# Substitutions in a minibinder against an actinomycete VOC domain-containing protein

The target was a VOC domain-containing protein from Actinomycetes, possibly a single domain of it.

Target sequence: MADKTLDHVGMSVPDLDAAVAFFTGHFAAREVFRLPRVDGGAGRLGAPDDAAFALAMLDIGGARVELIQWWSPDAAGTPPRADLPGGTHLGIEVDDLPGALAALAAVPGVGVIGGPVTFEEGPTPGMSNAFVTTPWGGLIELLSWSS

Starting binder sequence: MTRRQRRLARRLIRIARYLFRALGIPVEVVPDEGSPFVYAYYELGGQDIELRMNVEDVDYFDRKFRKAL

Here is the predicted structure of the unmutated complex.
Amino acid sequence: MADKTLDHVGMSVPDLDAAVAFFTGHFAAREVFRLPRVDGGAGRLGAPDDAAFALAMLDIGGARVELIQWWSPDAAGTPPRADLPGGTHLGIEVDDLPGALAALAAVPGVGVIGGPVTFEEGPTPGMSNAFVTTPWGGLIELLSWSS
Amino acid sequence: MTRRQRRLARRLIRIARYLFRALGIPVEVVPDEGSPFVYAYYELGGQDIELRMNVEDVDYFDRKFRKAL
Repeated sequence: MADKTLDHVGMSVPDLDAAVAFFTGHFAAREVFRLPRVDGGAGRLGAPDDAAFALAMLDIGGARVELIQWWSPDAAGTPPRADLPGGTHLGIEVDDLPGALAALAAVPGVGVIGGPVTFEEGPTPGMSNAFVTTPWGGLIELLSWSS
Repeated sequence: MTRRQRRLARRLIRIARYLFRALGIPVEVVPDEGSPFVYAYYELGGQDIELRMNVEDVDYFDRKFRKAL
């Protein structure tokens, strides 16, 4: 057994309740636990010491995503760009990519970036993907395999 | 909460009470019949905490709590 495993990835969100509802409503996420607002001690989490936070752990098909809402007095309001160093996205496999994309495109605040595209060559032949943004500017890659 | 969820809730309550007792933290752990959640109420650093835990994830909590001890 490897001595290190990925337990979860974290995503900062502006409104925890709305973000949980988004993932549970559109990605079949299940809320594993919820911790309401905690004041103080955030320096150990990489935030200013006087920040407060609340969090929810979600399970999406066996992978865990931790959503964190911060109350940080010095924070800028602009979502980080995925195309700059430190930028990230979630890759979520779906059974019906055109259907999932169509459903998400109808959700208020969701943006469709591009796709679907099917790759015939390269490291993932037979994969199709499409990218969307969440209502808070997070980047999600939807993907499926042709077989 | 379904009958199956009530069985999972009873197990989760036992596990959570055991953890908090082992850590020396007074806790109240109760199920919510209107949802799939068990709630733990305790104090941390002078703050009252309401932690809610999904009963469907009792195996996850069992593993995490055992590692904490």

All structures and binding effects here are computed estimates that would need to be confirmed by experiment.

## F37L/R52Q

The binder's F37, on its second strand, lay against target E31. Its R52, on the third strand, formed a salt bridge with E31 and a backbone hydrogen bond with target R34, whose like-charged side chain it also touched.

Predicted binding after F37L/R52Q deteriorated sharply, and the starting design remained the parent, the best design so far. The mutant had no reliable pose. Removing both the ring and the positive charge beside target E31 may have been responsible, but the two effects could not be separated.

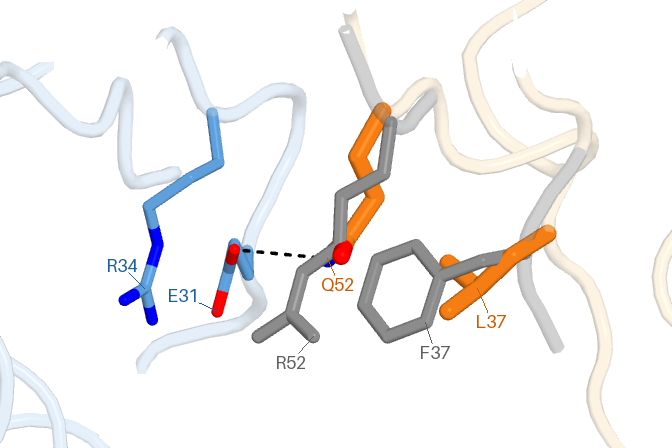
R52Q and F37L near target E31 and R34, with old side chains in gray, new ones in orange and target residues in blue. Each close-up shows one of several predicted models, with close polar atoms joined by dashes; the description keeps to bonds found in a majority of the models.

## L51V/N54S/K64E

On the binder's third strand, L51 touched target F33, while N54 met target R30 and V32 and hydrogen-bonded to the backbone at E31 and V32. Binder K64, on the second helix, made a salt bridge with target D7.

Had these substitutions gone ahead, the parent would have been by far the better predicted binder, so it was kept. The mutant could not be placed with confidence. Glutamate would be expected to repel target D7, and the two shorter side chains may have fallen short of their partners.

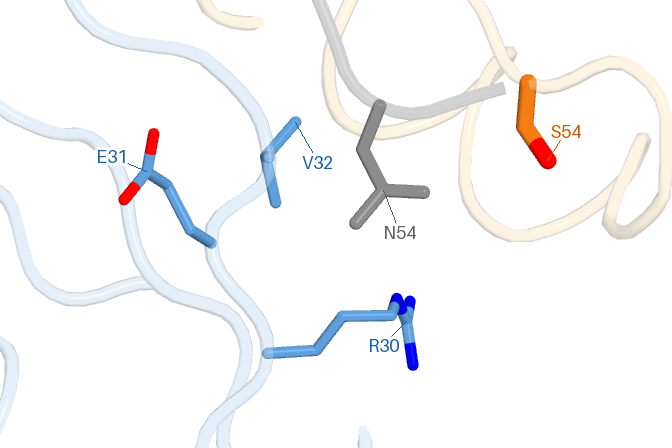
N54S beside target R30, E31 and V32, with the mutant overlaid on the parent's pose.

## R52K/N54Q/E56Q

This mutant altered binder R52, the partner of target E31 and R34, and binder N54, which lay along target R30 to V32. The binder's loop residue E56 only grazed target R30.

The predicted outcome, compared with the parent, was a loss, and the mutant was dropped. No dependable pose emerged. Lysine keeps arginine's charge and glutamine keeps asparagine's amide, so exact length and shape may have mattered here.

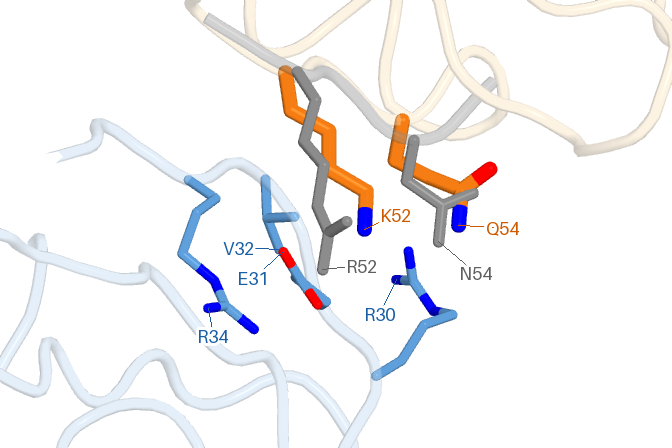
R52K and N54Q with target R30, E31, V32 and R34.

## Q47N/F61W

Binder Q47, on the third strand, rested against target loop residues V38 and D39 and hydrogen-bonded to the D39 backbone. Binder F61, on the second helix, covered target V32 and F33.

Modelled binding after Q47N/F61W fell steeply, and the parent stayed. The mutant's position on the target was uncertain. Asparagine may have been too short to reach the loop, or tryptophan too bulky for the available space.

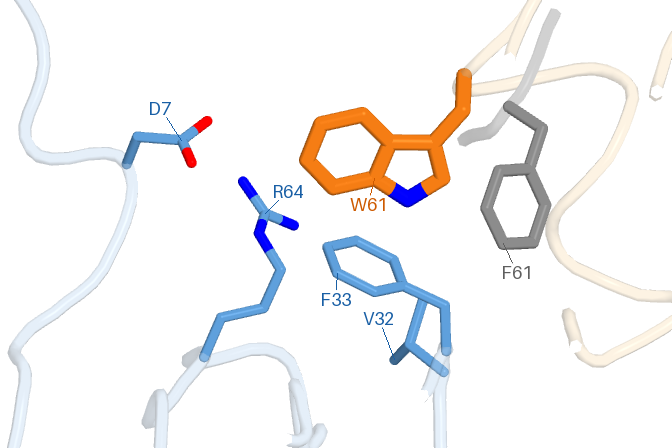
F61W among target D7, V32, F33 and R64.

## L51F/F61L

These substitutions exchanged the side chains of two binder residues that shared target F33: L51 on the strand, and F61 on the helix, which also touched target V32.

With L51F/F61L in place, the parent was outperformed as a predicted binder, and the mutant became the new parent. Binder F51 extended across target F33, R34 and L35, while L61 kept only F33. Binder Y60 left F33 but gained packing and a hydrogen bond with target D7, and binder K64 now touched F33. The ring probably covered more of the target from the strand, although the gain belonged to the pair.

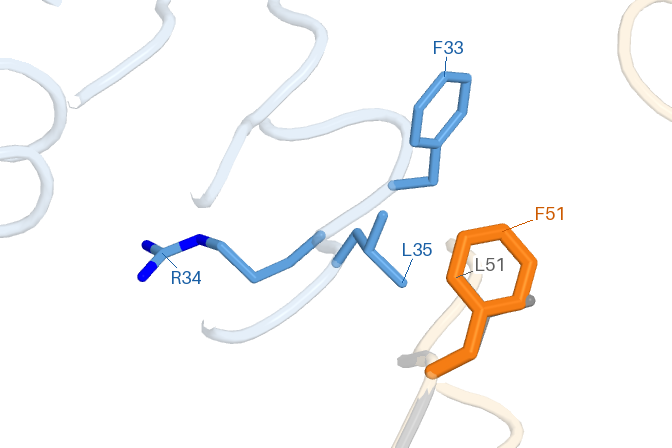
L51F alongside target F33, R34 and L35.

## D57N/L61D

The binder's loop residue D57 formed a salt bridge with target R30 and touched V32, but also sat near the like-charged target D59. Binder L61 leaned on target F33.

The computed result was a large loss, leaving the parent unchanged. No trustworthy pose was found. Asparagine gave up the salt bridge, and aspartate at 61 put a charge where a hydrophobic side chain had met an aromatic ring, which is usually costly.

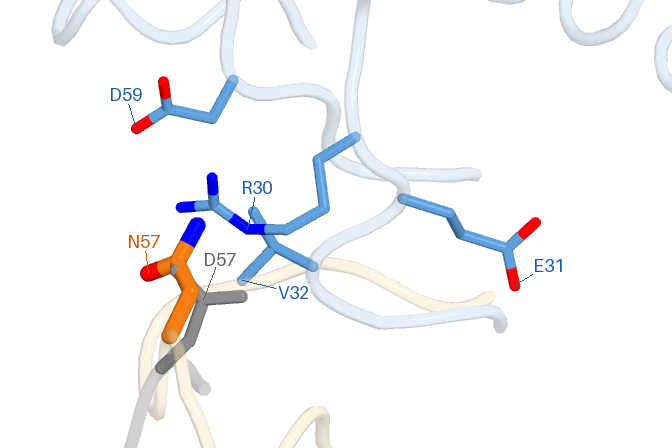
D57N near target R30, E31, V32 and D59, with the mutant superimposed on the parent's pose.

## Y60Q

Binder Y60, on the second helix, hydrogen-bonded to target D7 and nestled against D7, V32 and R64.

Predicted binding after Y60Q deteriorated greatly, and tyrosine was retained. The mutant lacked a credible pose. As a lone substitution, it showed that the prediction depended on this residue. Glutamine can form hydrogen bonds, but probably could not replace a broad ring that also held a hydroxyl in position.

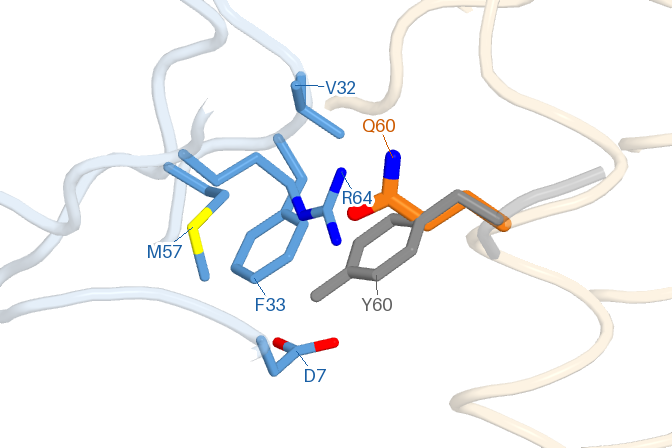
Y60Q with target D7, V32, F33, M57 and R64.

## E50Y/M53W

Both binder residues lay on the third strand and made only glancing contact, E50 with target R34 and P36, and M53 with target V32 and F33.

Had E50Y/M53W been adopted, predicted binding would have fallen far below the parent's, so it was discarded. Binder Y50 settled against target P36, while W53 still only skimmed V32 and F33. Meanwhile, binder Q47 lost target V38 and its bond to the D39 backbone, and binder F51 lost target F33. The added bulk seemed to displace established contacts.

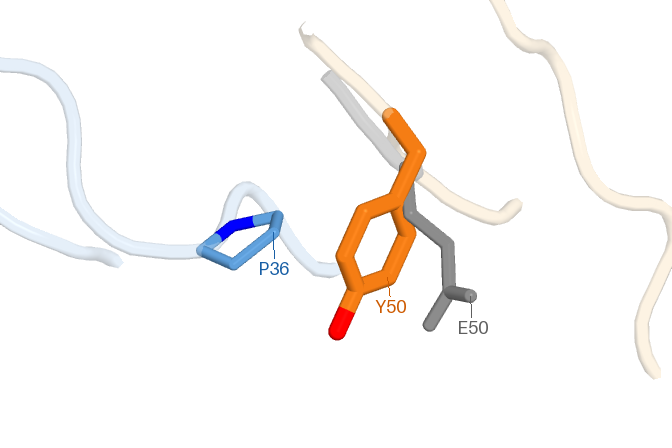
E50Y next to target P36.

## F51Y/Y60M/K64S

Binder F51 spanned target F33 to L35, and binder Y60 engaged target D7, V32 and R64. Binder K64 paired with target D7 and touched F33.

Relative to the parent, the predicted outcome was a heavy loss, and nothing was carried forward. The mutant had no well-defined pose. Methionine lacks tyrosine's ring and hydroxyl, and serine cannot form a salt bridge, so target D7 probably lost both partners. The part played by F51Y was unclear.

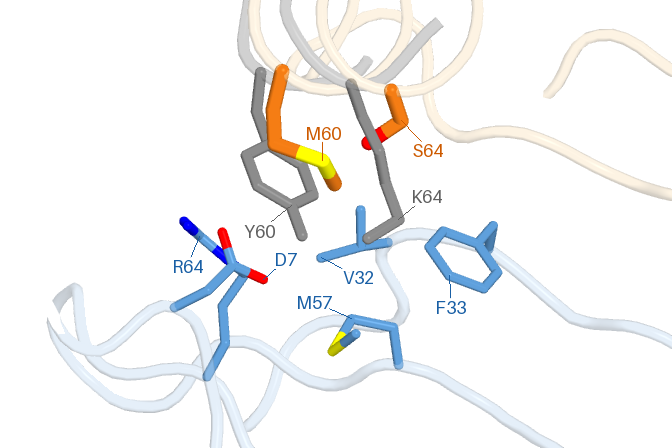
Y60M and K64S around target D7, V32, F33, M57 and R64.

## N54T

Binder N54 touched target R30 and V32, paired backbone to backbone with V32, and hydrogen-bonded to the backbone of E31.

Computed binding after N54T dropped sharply, and the parent was kept. No reliable pose remained, even though threonine generally suits strands. Asparagine's amide probably reached the target backbone at just the right distance, which would also fit the losses in the mutants carrying serine or glutamine here.

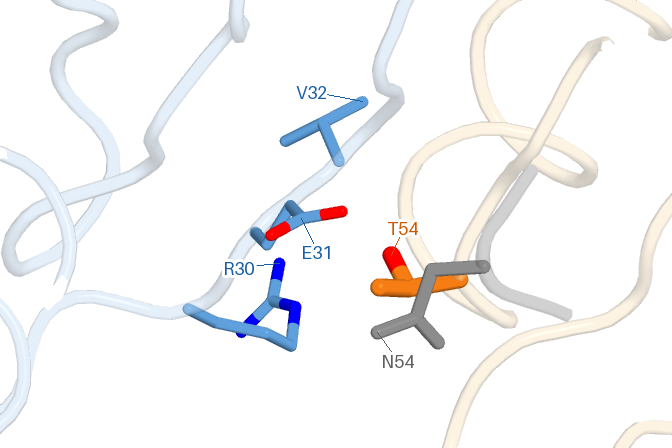
N54T by target R30, E31 and V32, with the mutant laid onto the parent's pose.

## Q47E/F51Y

Binder Q47 contacted target V38 and D39, including the D39 backbone, and binder F51 lay over target F33, R34 and L35.

Set against this mutant, the parent was much the better predicted binder and stayed in place. Binder E47 kept the backbone hydrogen bond, but lost its packing and brought a negative charge close to target D39. Binder Y51 held target F33 and L35 but lost R34, and binder N54 slipped off target R30. Charge repulsion and a poorly accommodated hydroxyl were both plausible causes.

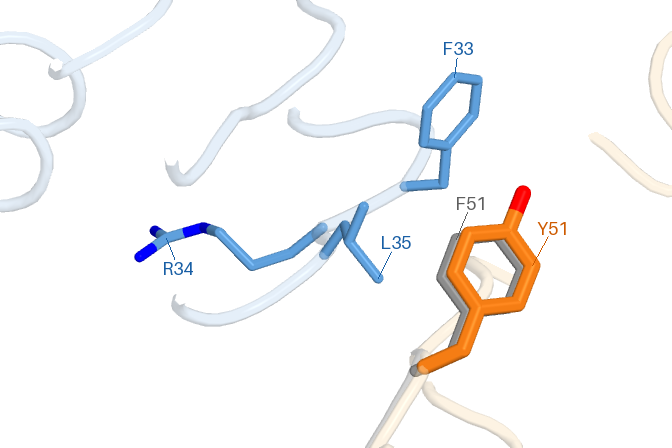
F51Y against target F33, R34 and L35.

## D57Y

Binder D57 still touched target V32 and lay between the attraction of target R30 and the repulsion of target D59.

The predicted outcome for D57Y was a gain, and this mutant became the parent. Binder Y57 lay against target R30, V32 and D59 and hydrogen-bonded to D59. Binder Y60 added a hydrogen bond to target R64, while binder N54 lost touch with R30. Broader packing, and turning a repelling neighbor into a hydrogen-bond partner, apparently outweighed the lost salt bridge.

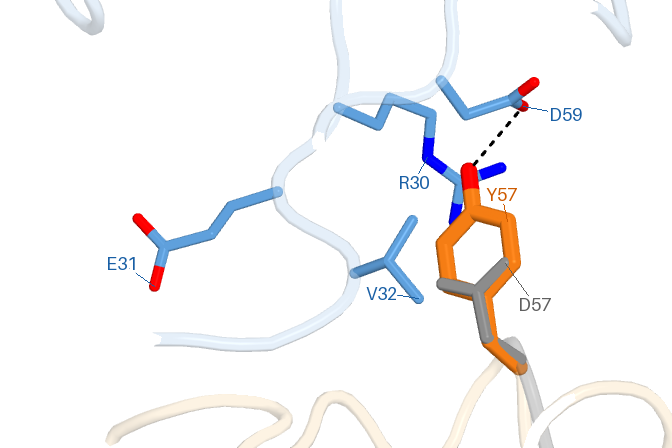
D57Y among target R30, E31, V32 and D59.

## Y42F/E50A

Binder Y42, on the second strand, only brushed target L35. Binder E50 was similarly marginal to target R34 and P36.

Predicted binding after Y42F/E50A improved, and both substitutions were carried forward. Binder F42 had no persistent target contact, and A50 remained as peripheral as the glutamate had been. The contacts did not explain the gain.

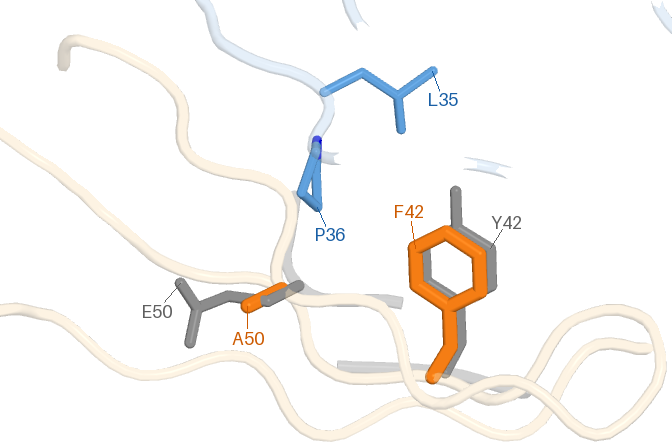
E50A and Y42F near target L35 and P36.

## G34D/F65M

Neither binder G34, in a loop, nor binder F65, on the second helix, made lasting contact with the target.

With G34D/F65M, the parent was roughly matched as a predicted binder and was not replaced. The new side chains also stayed clear of the target, consistent with the lack of change.

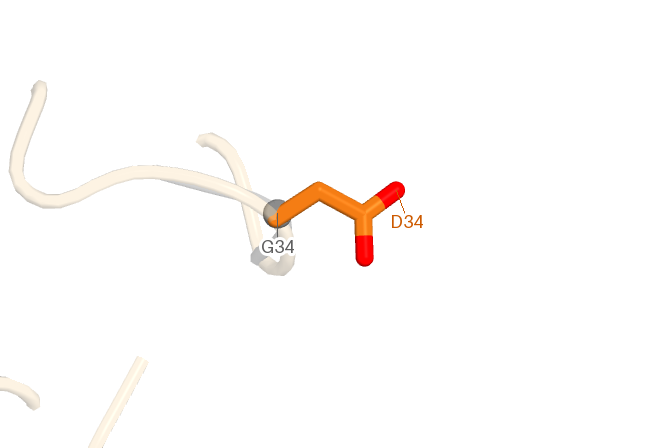
G34D, with no target residue close enough to be drawn.

## L19F/R63E/F65M

Binder L19 lay on the first helix, and binder R63 and F65 on the second. None steadily touched the target in the parent.

The computed outcome was a gain, and all three substitutions entered the parent. None of the new residues made steady target contact, and binder K64 lost its contact with target F33, so the contacts offered no explanation. Binder R63 had been near target R64 in the starting design, and reversing its charge may have helped at a distance. Altered packing within the binder was another possibility.

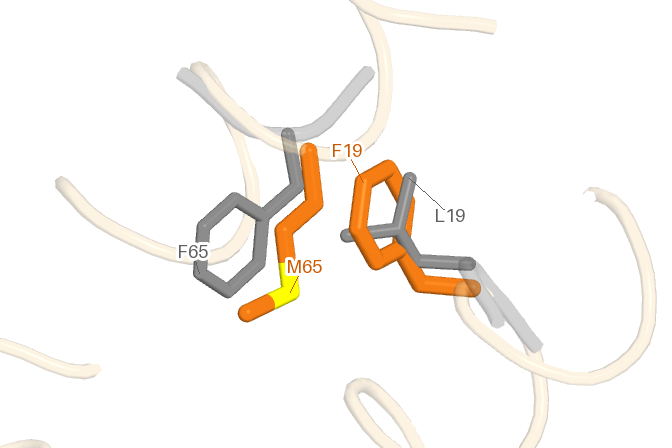
L19F and F65M, with no target residue near enough to be shown.

## I49A/F51V/M53D

Along the binder's third strand, I49 rested on target P36, F51 covered target F33 to L35, and M53 lightly touched target V32 and F33.

Modelled binding after I49A/F51V/M53D deteriorated severely, and the parent was retained. The mutant had no dependable pose. Shrinking two hydrophobic side chains and charging a third probably stripped the strand of much of its nonpolar surface.

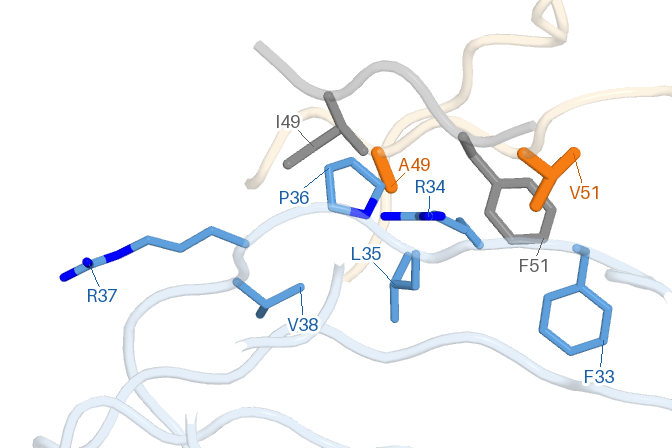
F51V and I49A along target F33, R34, L35, P36, R37 and V38.

## The best design

The best design carried L19F/Y42F/E50A/L51F/D57Y/F61L/R63E/F65M. It had a confidently modelled interface and was predicted to bind far better than the starting design.

Final binder sequence: MTRRQRRLARRLIRIARYFFRALGIPVEVVPDEGSPFVYAYFELGGQDIAFRMNVEYVDYLDEKMRKAL

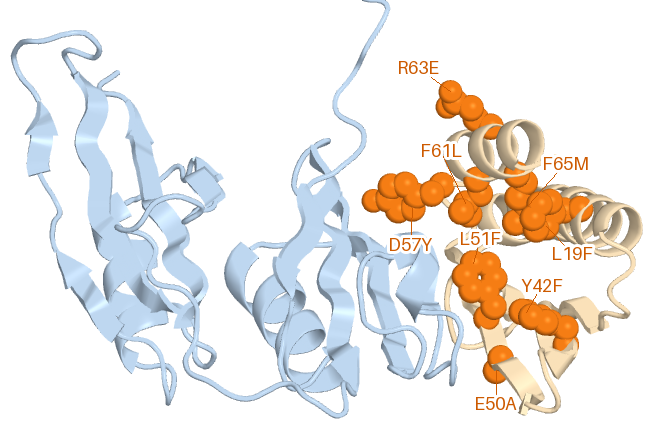
The whole final complex, with the target in pale blue, the binder in pale orange and side chains that differ from the start as orange spheres.

## What the predictions favor for this target

The predictions favored a binder strand paired with the exposed target strand from R30 to L35, with backbone hydrogen bonds from binder R52 and N54. The clearest side-chain preferences came from single substitutions in the binder: asparagine at 54 for the target E31 backbone, tyrosine at 57 for target R30, V32 and D59, and tyrosine at 60 for target D7, V32 and R64.

Evidence from combined substitutions was less specific. It favored binder F51 and L61 around target F33, binder R52 and F37 beside target E31, and binder K64 opposite target D7. Toward the target's loop, it supported the hydrophobic binder I49 against P36 and the neutral binder Q47 for the R37 and D39 backbone.

The predictions argued against acidic side chains facing target D7 or D39, charged or small replacements around target F33, and added bulk at binder positions 50 and 53. Even conservative replacements at the center of the interface tended to accompany predicted losses, whereas several positions with little or no target contact left room for change.